# Mutating a minibinder against a PDZ domain-containing protein

The surface this minibinder covers on its target, a PDZ domain-containing protein, has two parts. One is a patch of charged and hydrophobic side chains, formed by the start of the target chain and a nearby helix. The other is a long, proline-rich loop near the chain's end.

Target sequence: MRIDDHQLHWQHNAQTLALTATAAGLLVTQASDTLVLQLRKGDTLRAADGRGIATVEELLHALRAAAGRPVQVQVARGQVPLSLTWTAQMYASLLPPLPPAPPTPPQALR

The binder has 65 residues, arranged as two helices joined by a loop.

Starting binder: SEEERRRDAFIERMLAPWLEAILRLYREARRRQGDSPELERWFREQLREHDRWFEYLRREFSRDD

The two are predicted to dock like this:
Amino acid sequence: MRIDDHQLHWQHNAQTLALTATAAGLLVTQASDTLVLQLRKGDTLRAADGRGIATVEELLHALRAAAGRPVQVQVARGQVPLSLTWTAQMYASLLPPLPPAPPTPPQALR
Amino acid sequence: SEEERRRDAFIERMLAPWLEAILRLYREARRRQGDSPELERWFREQLREHDRWFEYLRREFSRDD
Repeated sequence: MRIDDHQLHWQHNAQTLALTATAAGLLVTQASDTLVLQLRKGDTLRAADGRGIATVEELLHALRAAAGRPVQVQVARGQVPLSLTWTAQMYASLLPPLPPAPPTPPQALR
Repeated sequence: SEEERRRDAFIERMLAPWLEAILRLYREARRRQGDSPELERWFREQLREHDRWFEYLRREFSRDD
């Protein structure tokens, strides 16, 4: 996976997705025929669960905030607005792992 | 390179909430009970964990597969 706020290049289980940030949202620059996320090259991701998406960080934040629930993704395909439903199974591998919650600090000994 | 700098900055932003949580827990523990060797060891361990996660993500985000 290659990733920053402006672009994502992702490959998983023979699936390929590339995203580039634009003024209109995240442009899909590559999408393999095997991609389960239902995106096509030329699509623009506009929003996820009603949150506007302008950067890769904003997309990942929306997917993490869903906490394993399905996510409604608003997409522009040409001039056609689409609403896609992404299940956690479909988007889980887009999410880079994060460290677990920090452990509690030691308490003072008496 | 510019690509490497953007990637590292992105990793820093991803890990920032975790690091902020560690710093808050450390400050609160120091305030509540003062310094201790145990608390200082815990804090150093968390900073090492942050560094291990940073390097792990840097490798993961450099892969083409």

Each variant makes one mutation in the current lead, the best design so far, and is compared with it. Every structure and binding effect described here is computed, not measured.

## Leucine 25 to valine

What happens when leucine 25, in the binder's first helix, is shortened to valine?

Prediction: The mutation is expected to destabilize the complex. Leu25 rests against both Pro102 and Pro105 of the target, whereas valine reaches only Pro105. Proline rings offer nonpolar surface, and leucine probably has the length needed to bridge this pair. Leucine stays.

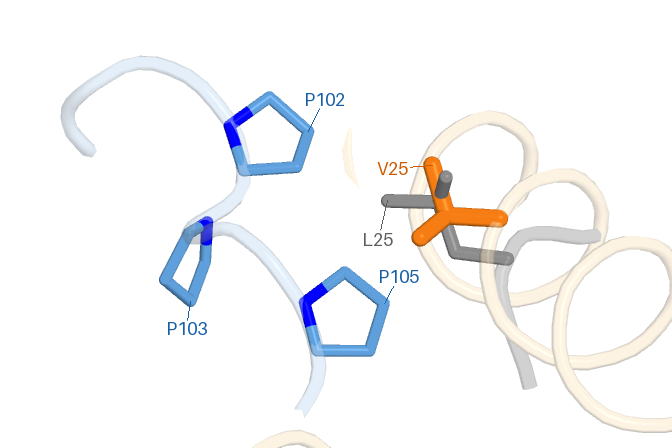
Leucine 25 to valine beside target Pro102, Pro103 and Pro105, with the old side chain gray, the new one orange and target residues blue. Each close-up shows one of several predicted models, with close polar atoms joined by dashes; the text follows the consensus of the predictions, so the two can differ.

## Glutamine 33 to tyrosine

How does the end of the first helix respond to changing glutamine 33 to tyrosine?

Prediction: Computed stability is about the same. Gln33 hydrogen-bonds to the backbone of target Pro106 and Ala108 and lies against Gln107 and Ala108. Tyrosine keeps that packing but loses the hydrogen bonding, for which its broad ring may compensate. The current lead keeps glutamine.

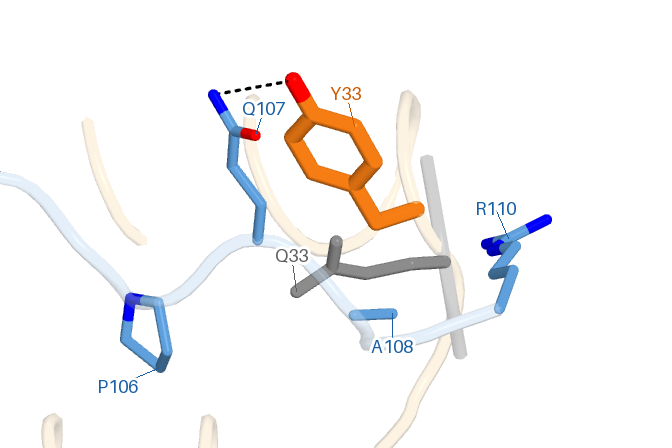
Glutamine 33 to tyrosine, with target Pro106, Gln107, Ala108 and Arg110.

## Arginine 7 to valine

What comes of changing arginine 7 to valine, early in the first helix?

Prediction: The complex should be about as stable as before. Both side chains only graze target Ile3 and Asp4, so removing the positive charge breaks no salt bridge with the target. A backbone hydrogen bond appears between binder Phe61 and target Ile3, without evident benefit. The mutation is not adopted.

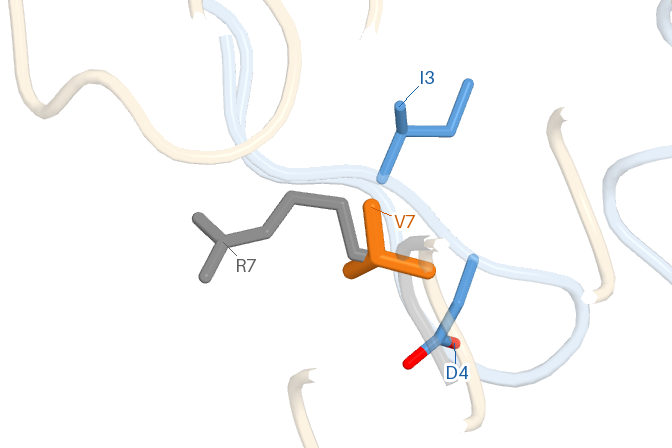
Arginine 7 to valine near target Ile3 and Asp4.

## Glutamine 33 to phenylalanine

What if the binder's glutamine 33 goes to phenylalanine, a ring with no hydroxyl?

Prediction: This variant is predicted neither to stabilize nor to destabilize the complex. Like tyrosine, phenylalanine leans on target Gln107 and Ala108 and gives up glutamine's bonds to the backbone. The position appears to accept either a polar amide or an aromatic ring. Gln33 remains.

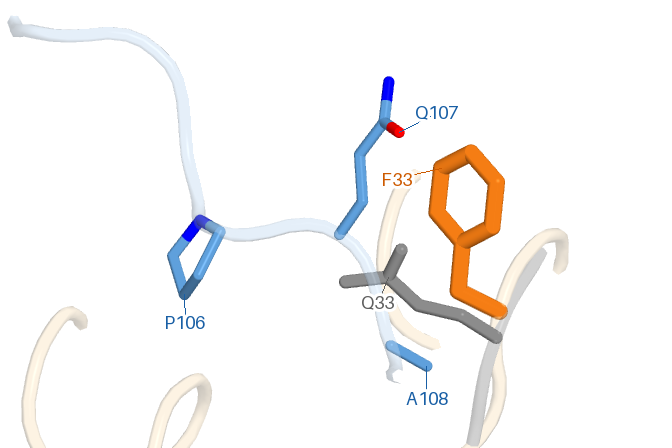
Glutamine 33 to phenylalanine alongside target Pro106, Gln107 and Ala108.

## Aspartate 64 to asparagine

In the binder's tail, what is the effect of changing aspartate 64 to asparagine?

Prediction: Modelled stability hardly moves. Asp64 forms a salt bridge with target Arg2, and the similarly shaped but neutral asparagine makes a hydrogen bond to it instead. Charge pairs near chain ends often contribute little because water competes for them, which may apply here. Aspartate is retained.

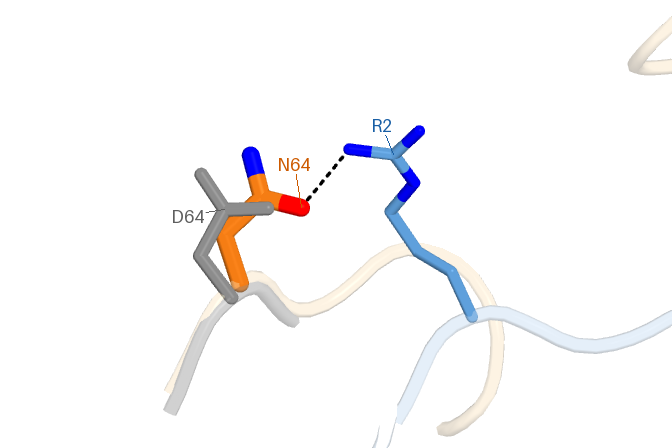
Aspartate 64 to asparagine next to target Arg2.

## Phenylalanine 61 to tyrosine

What does a hydroxyl do late in the second helix, when phenylalanine 61 goes to tyrosine?

Prediction: The added group is predicted to destabilize the complex. Phe61 nestles among target Met1, Ile3 and Pro96, a hydrophobic cluster that brings together distant parts of the chain. Tyrosine keeps Ile3 and Pro96 but loses Met1, and binder Met14 also parts from Pro96. The polar hydroxyl may shift the ring and disturb the packing around it. The current lead is unchanged.

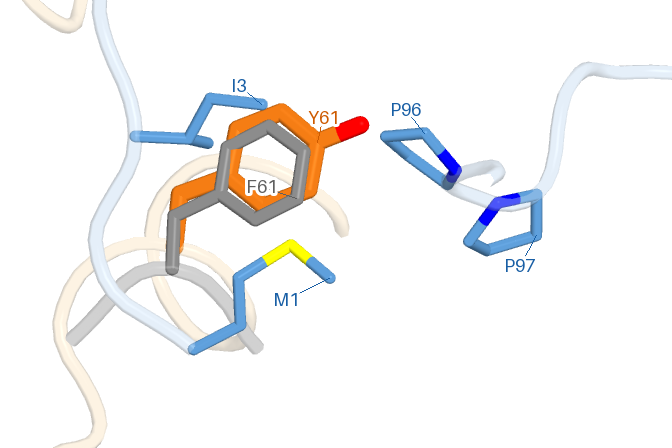
Phenylalanine 61 to tyrosine among target Met1, Ile3, Pro96 and Pro97.

## Phenylalanine 10 to proline

How does the first helix take a change of phenylalanine 10 to proline?

Prediction: In the model, proline destabilizes the complex. Phe10 spreads across target Ile3, Asp4, Asp5, Glu57 and Leu60. Proline stays near the acidic residues but loses the hydrophobic ones, Ile3 and Leu60. Binder Met14 picks up Leu60 and the Phe61 backbone bonds to target Ile3, apparently without making up the difference. Proline also lacks the backbone hydrogen a helix uses for bonding, so strain may add to the cost. Phe10 is kept.

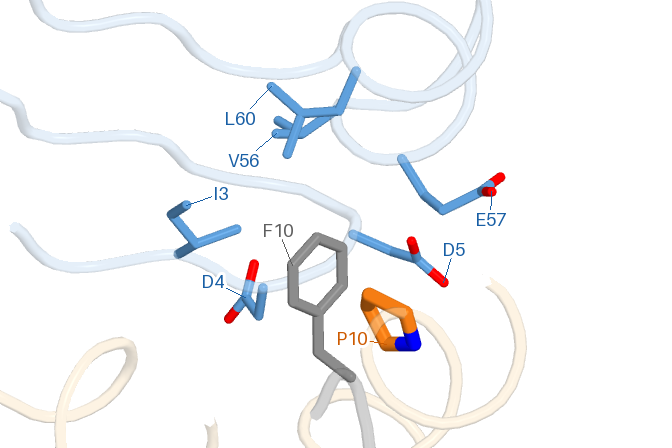
Phenylalanine 10 to proline, with target Ile3, Asp4, Asp5, Val56, Glu57 and Leu60.

## Tyrosine 56 to tryptophan

What follows from enlarging tyrosine 56 to tryptophan in the second helix?

Prediction: No real change in stability is expected. Either ring sits against target Pro97, and the larger one finds no additional partner. Binder Trp42 gains a contact with target Pro103, to little apparent effect. Tyrosine seems to cover this spot adequately, and it stays.

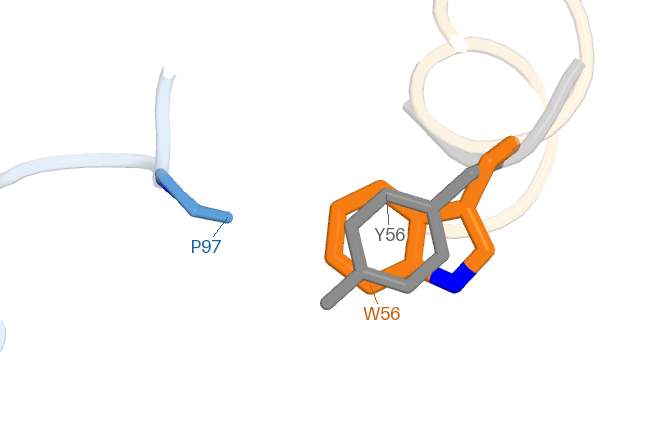
Tyrosine 56 to tryptophan beside target Pro97.

## Leucine 57 to tyrosine

One step along the same helix, what happens when leucine 57 goes to tyrosine?

Prediction: Tyrosine is predicted to stabilize the complex. Leu57 only brushes target Pro97, while Tyr57 settles against it and hydrogen-bonds to its backbone. Farther along, binder Trp42 gains a hydrogen bond to the backbone of target Pro103.

Proline has a carbonyl that accepts hydrogen bonds but no backbone hydrogen to donate. Tyrosine plausibly suits it twice over, offering a flat face for the ring and a hydroxyl for the carbonyl. This variant becomes the current lead.

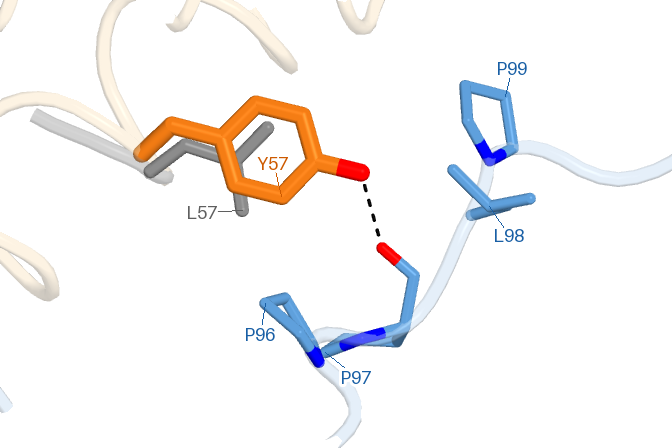
Leucine 57 to tyrosine along target Pro96, Pro97, Leu98 and Pro99.

## Serine 36 to threonine

With Tyr57 in place, what does serine 36 to threonine do in the loop between the helices?

Prediction: Stability is computed to stay much as it is. Neither residue keeps up a contact with the target, so threonine's extra methyl group presumably has nothing to add to the interface. Serine is left in place.

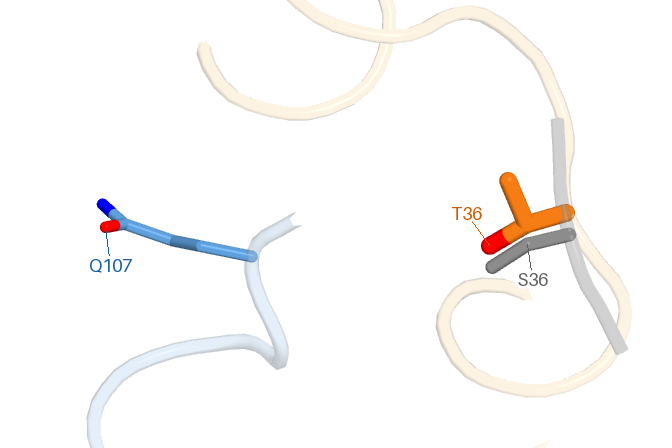
Serine 36 to threonine, shown with target Gln107.

## Aspartate 64 to leucine

Back in the binder's tail, how does aspartate 64 to leucine fare?

Prediction: The modelled complex is neither stabilized nor destabilized. Leucine gives up the salt bridge to target Arg2 and instead lies against Arg2 and His9. Acidic, neutral polar and hydrophobic side chains all perform alike here, suggesting that the salt bridge is replaceable. Asp64 stays.

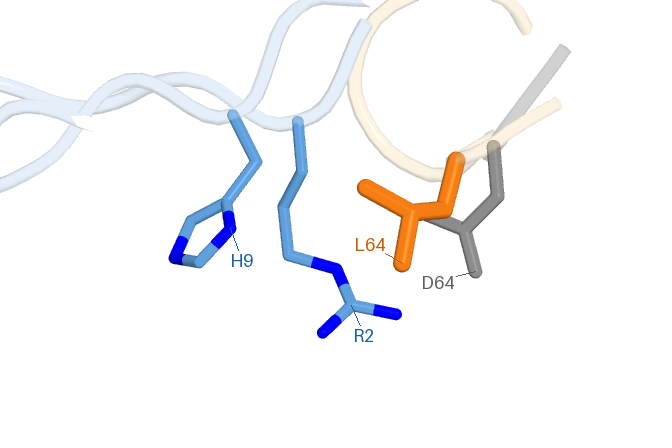
Aspartate 64 to leucine near target Arg2 and His9.

## Tryptophan 18 to histidine

What is the result of changing tryptophan 18 to histidine, midway along the first helix?

Prediction: The smaller ring is expected to stabilize the complex. Trp18 touches target Pro99 and Pro102 and hydrogen-bonds to the backbone of Pro100. Histidine keeps only Pro99, while binder Ala21 comes into contact with Pro102.

The contacts alone do not explain the gain, since position 18 now does less. One possibility is that removing bulk lets the target loop sit more comfortably against the helix. His18 joins Tyr57 in the current lead.

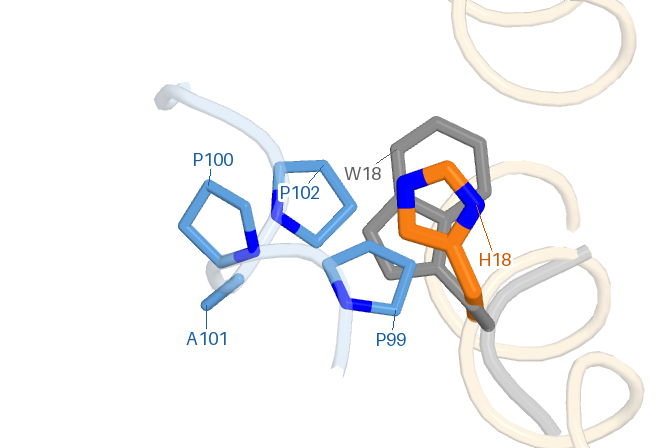
Tryptophan 18 to histidine beside target Pro99, Pro100, Ala101 and Pro102.

## Phenylalanine 61 to isoleucine

What happens when the binder's phenylalanine 61 goes to isoleucine, hydrophobic but without a ring?

Prediction: This mutation is predicted to destabilize the complex. Of the target's Met1, Ile3 and Pro96, isoleucine holds only Ile3. Binder Met14 trades target Pro96 for Leu60, binder Arg6 loses its packing against target Asp4, and binder Arg7 comes close to the like-charged target Arg2.

Both replacements at position 61 lose Met1 and separate Met14 from Pro96, which suggests that the site favors phenylalanine's particular shape and nonpolar character. Phe61 remains.

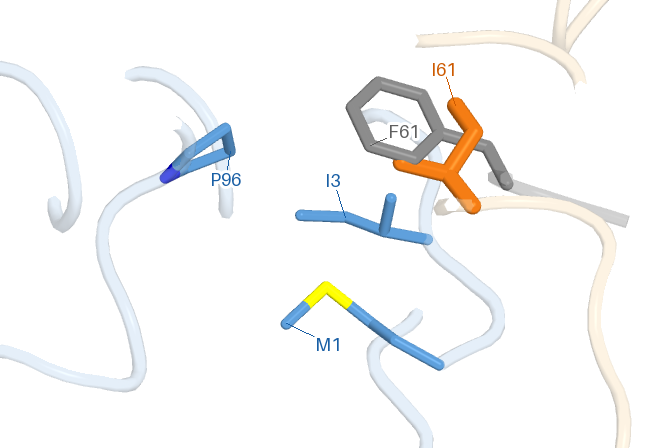
Phenylalanine 61 to isoleucine, with target Met1, Ile3 and Pro96.

## Glutamine 46 to glutamate

What does a negative charge do in the second helix, as glutamine 46 goes to glutamate?

Prediction: The effect on the complex is computed to be neutral. The side chains are nearly the same shape and both rest on target Pro103, which has no charge to attract or repel. Binder His18 adds a contact with target Pro102, with no clear payoff. The current lead keeps glutamine.

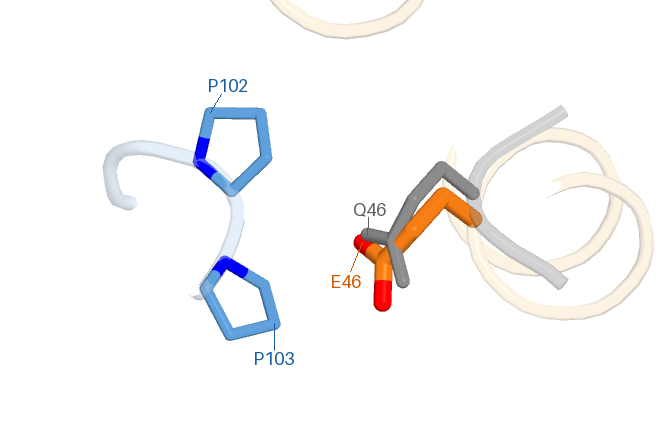
Glutamine 46 to glutamate near target Pro102 and Pro103.

## Glutamine 46 to asparagine

And if the binder's glutamine 46 is shortened to asparagine?

Prediction: Expected stability is essentially unchanged. Asparagine still reaches target Pro103. Binder His18 gains contact with target Pro102, and binder Trp42 with Pro103 and Thr104, a reminder that more contacts need not mean a better design. The mutation is not carried forward.

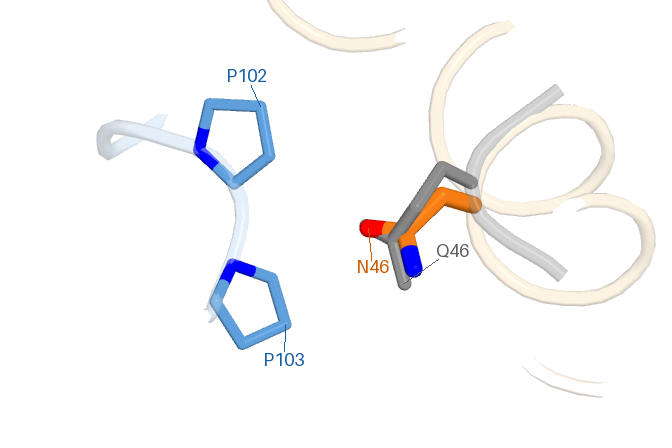
Glutamine 46 to asparagine near target Pro102 and Pro103.

## Serine 62 to alanine

At the end of the second helix, what comes of serine 62 to alanine?

Prediction: The model shows no appreciable shift in stability. Both residues merely skim target Met1 and Arg2, so the serine hydroxyl probably contributes little. The backbone bond between binder Phe61 and target Ile3 appears again, without evident benefit. Ser62 stays.

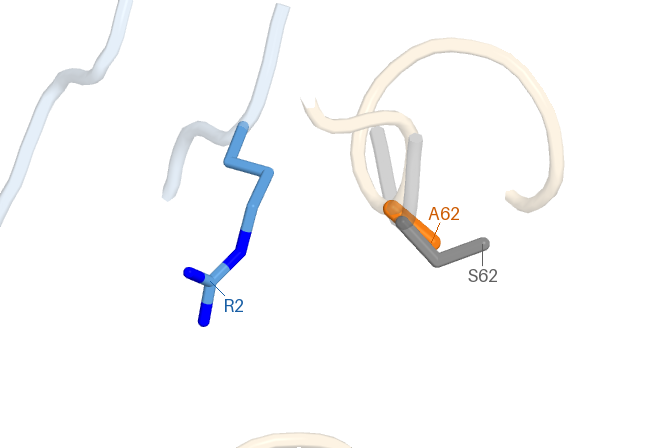
Serine 62 to alanine beside target Arg2.

## The resulting design

The best design carries two mutations, leucine 57 to tyrosine and tryptophan 18 to histidine. Its complex is predicted to be far more stable than the starting one, and its interface is modelled with confidence.

Final binder: SEEERRRDAFIERMLAPHLEAILRLYREARRRQGDSPELERWFREQLREHDRWFEYYRREFSRDD

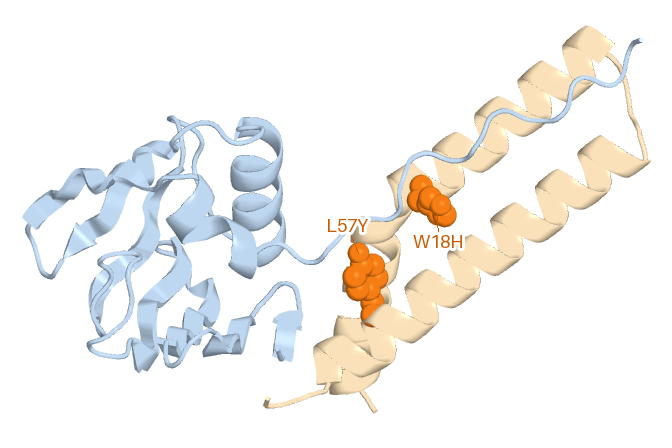
The whole final complex, with the target pale blue, the binder pale orange and the side chains that differ from the start as orange spheres.

## What this target wants from a binder

Along the target's proline-rich loop, the predictions favor side chains that lie against the rings and donate hydrogen bonds to the backbone. Binder Tyr57 does both, touching Pro96 and bonding to Pro97 in the final model. Binder Trp42 plays a similar role around Pro103 to Pro106, and Trp53 covers Pro97 to Pro100, though neither is tested by mutation. Size needs to match the spot: position 25 does better with leucine's reach than with valine, while position 18 does better with histidine than with bulky tryptophan.

At the start of the target chain, the predictions favor phenylalanine at binder positions 10 and 61, covering Ile3 and its surroundings. Binder Arg6 and Arg13 supply salt bridges to target Asp4, Asp5 and Glu57, although their contribution is untested. Binder positions 7, 33, 36, 46, 56, 62 and 64 tolerate the replacements tried without gaining from them. The changes to avoid, by these predictions, are proline at 10, a shortened side chain at 25, and either adding a hydroxyl or removing the ring at 61.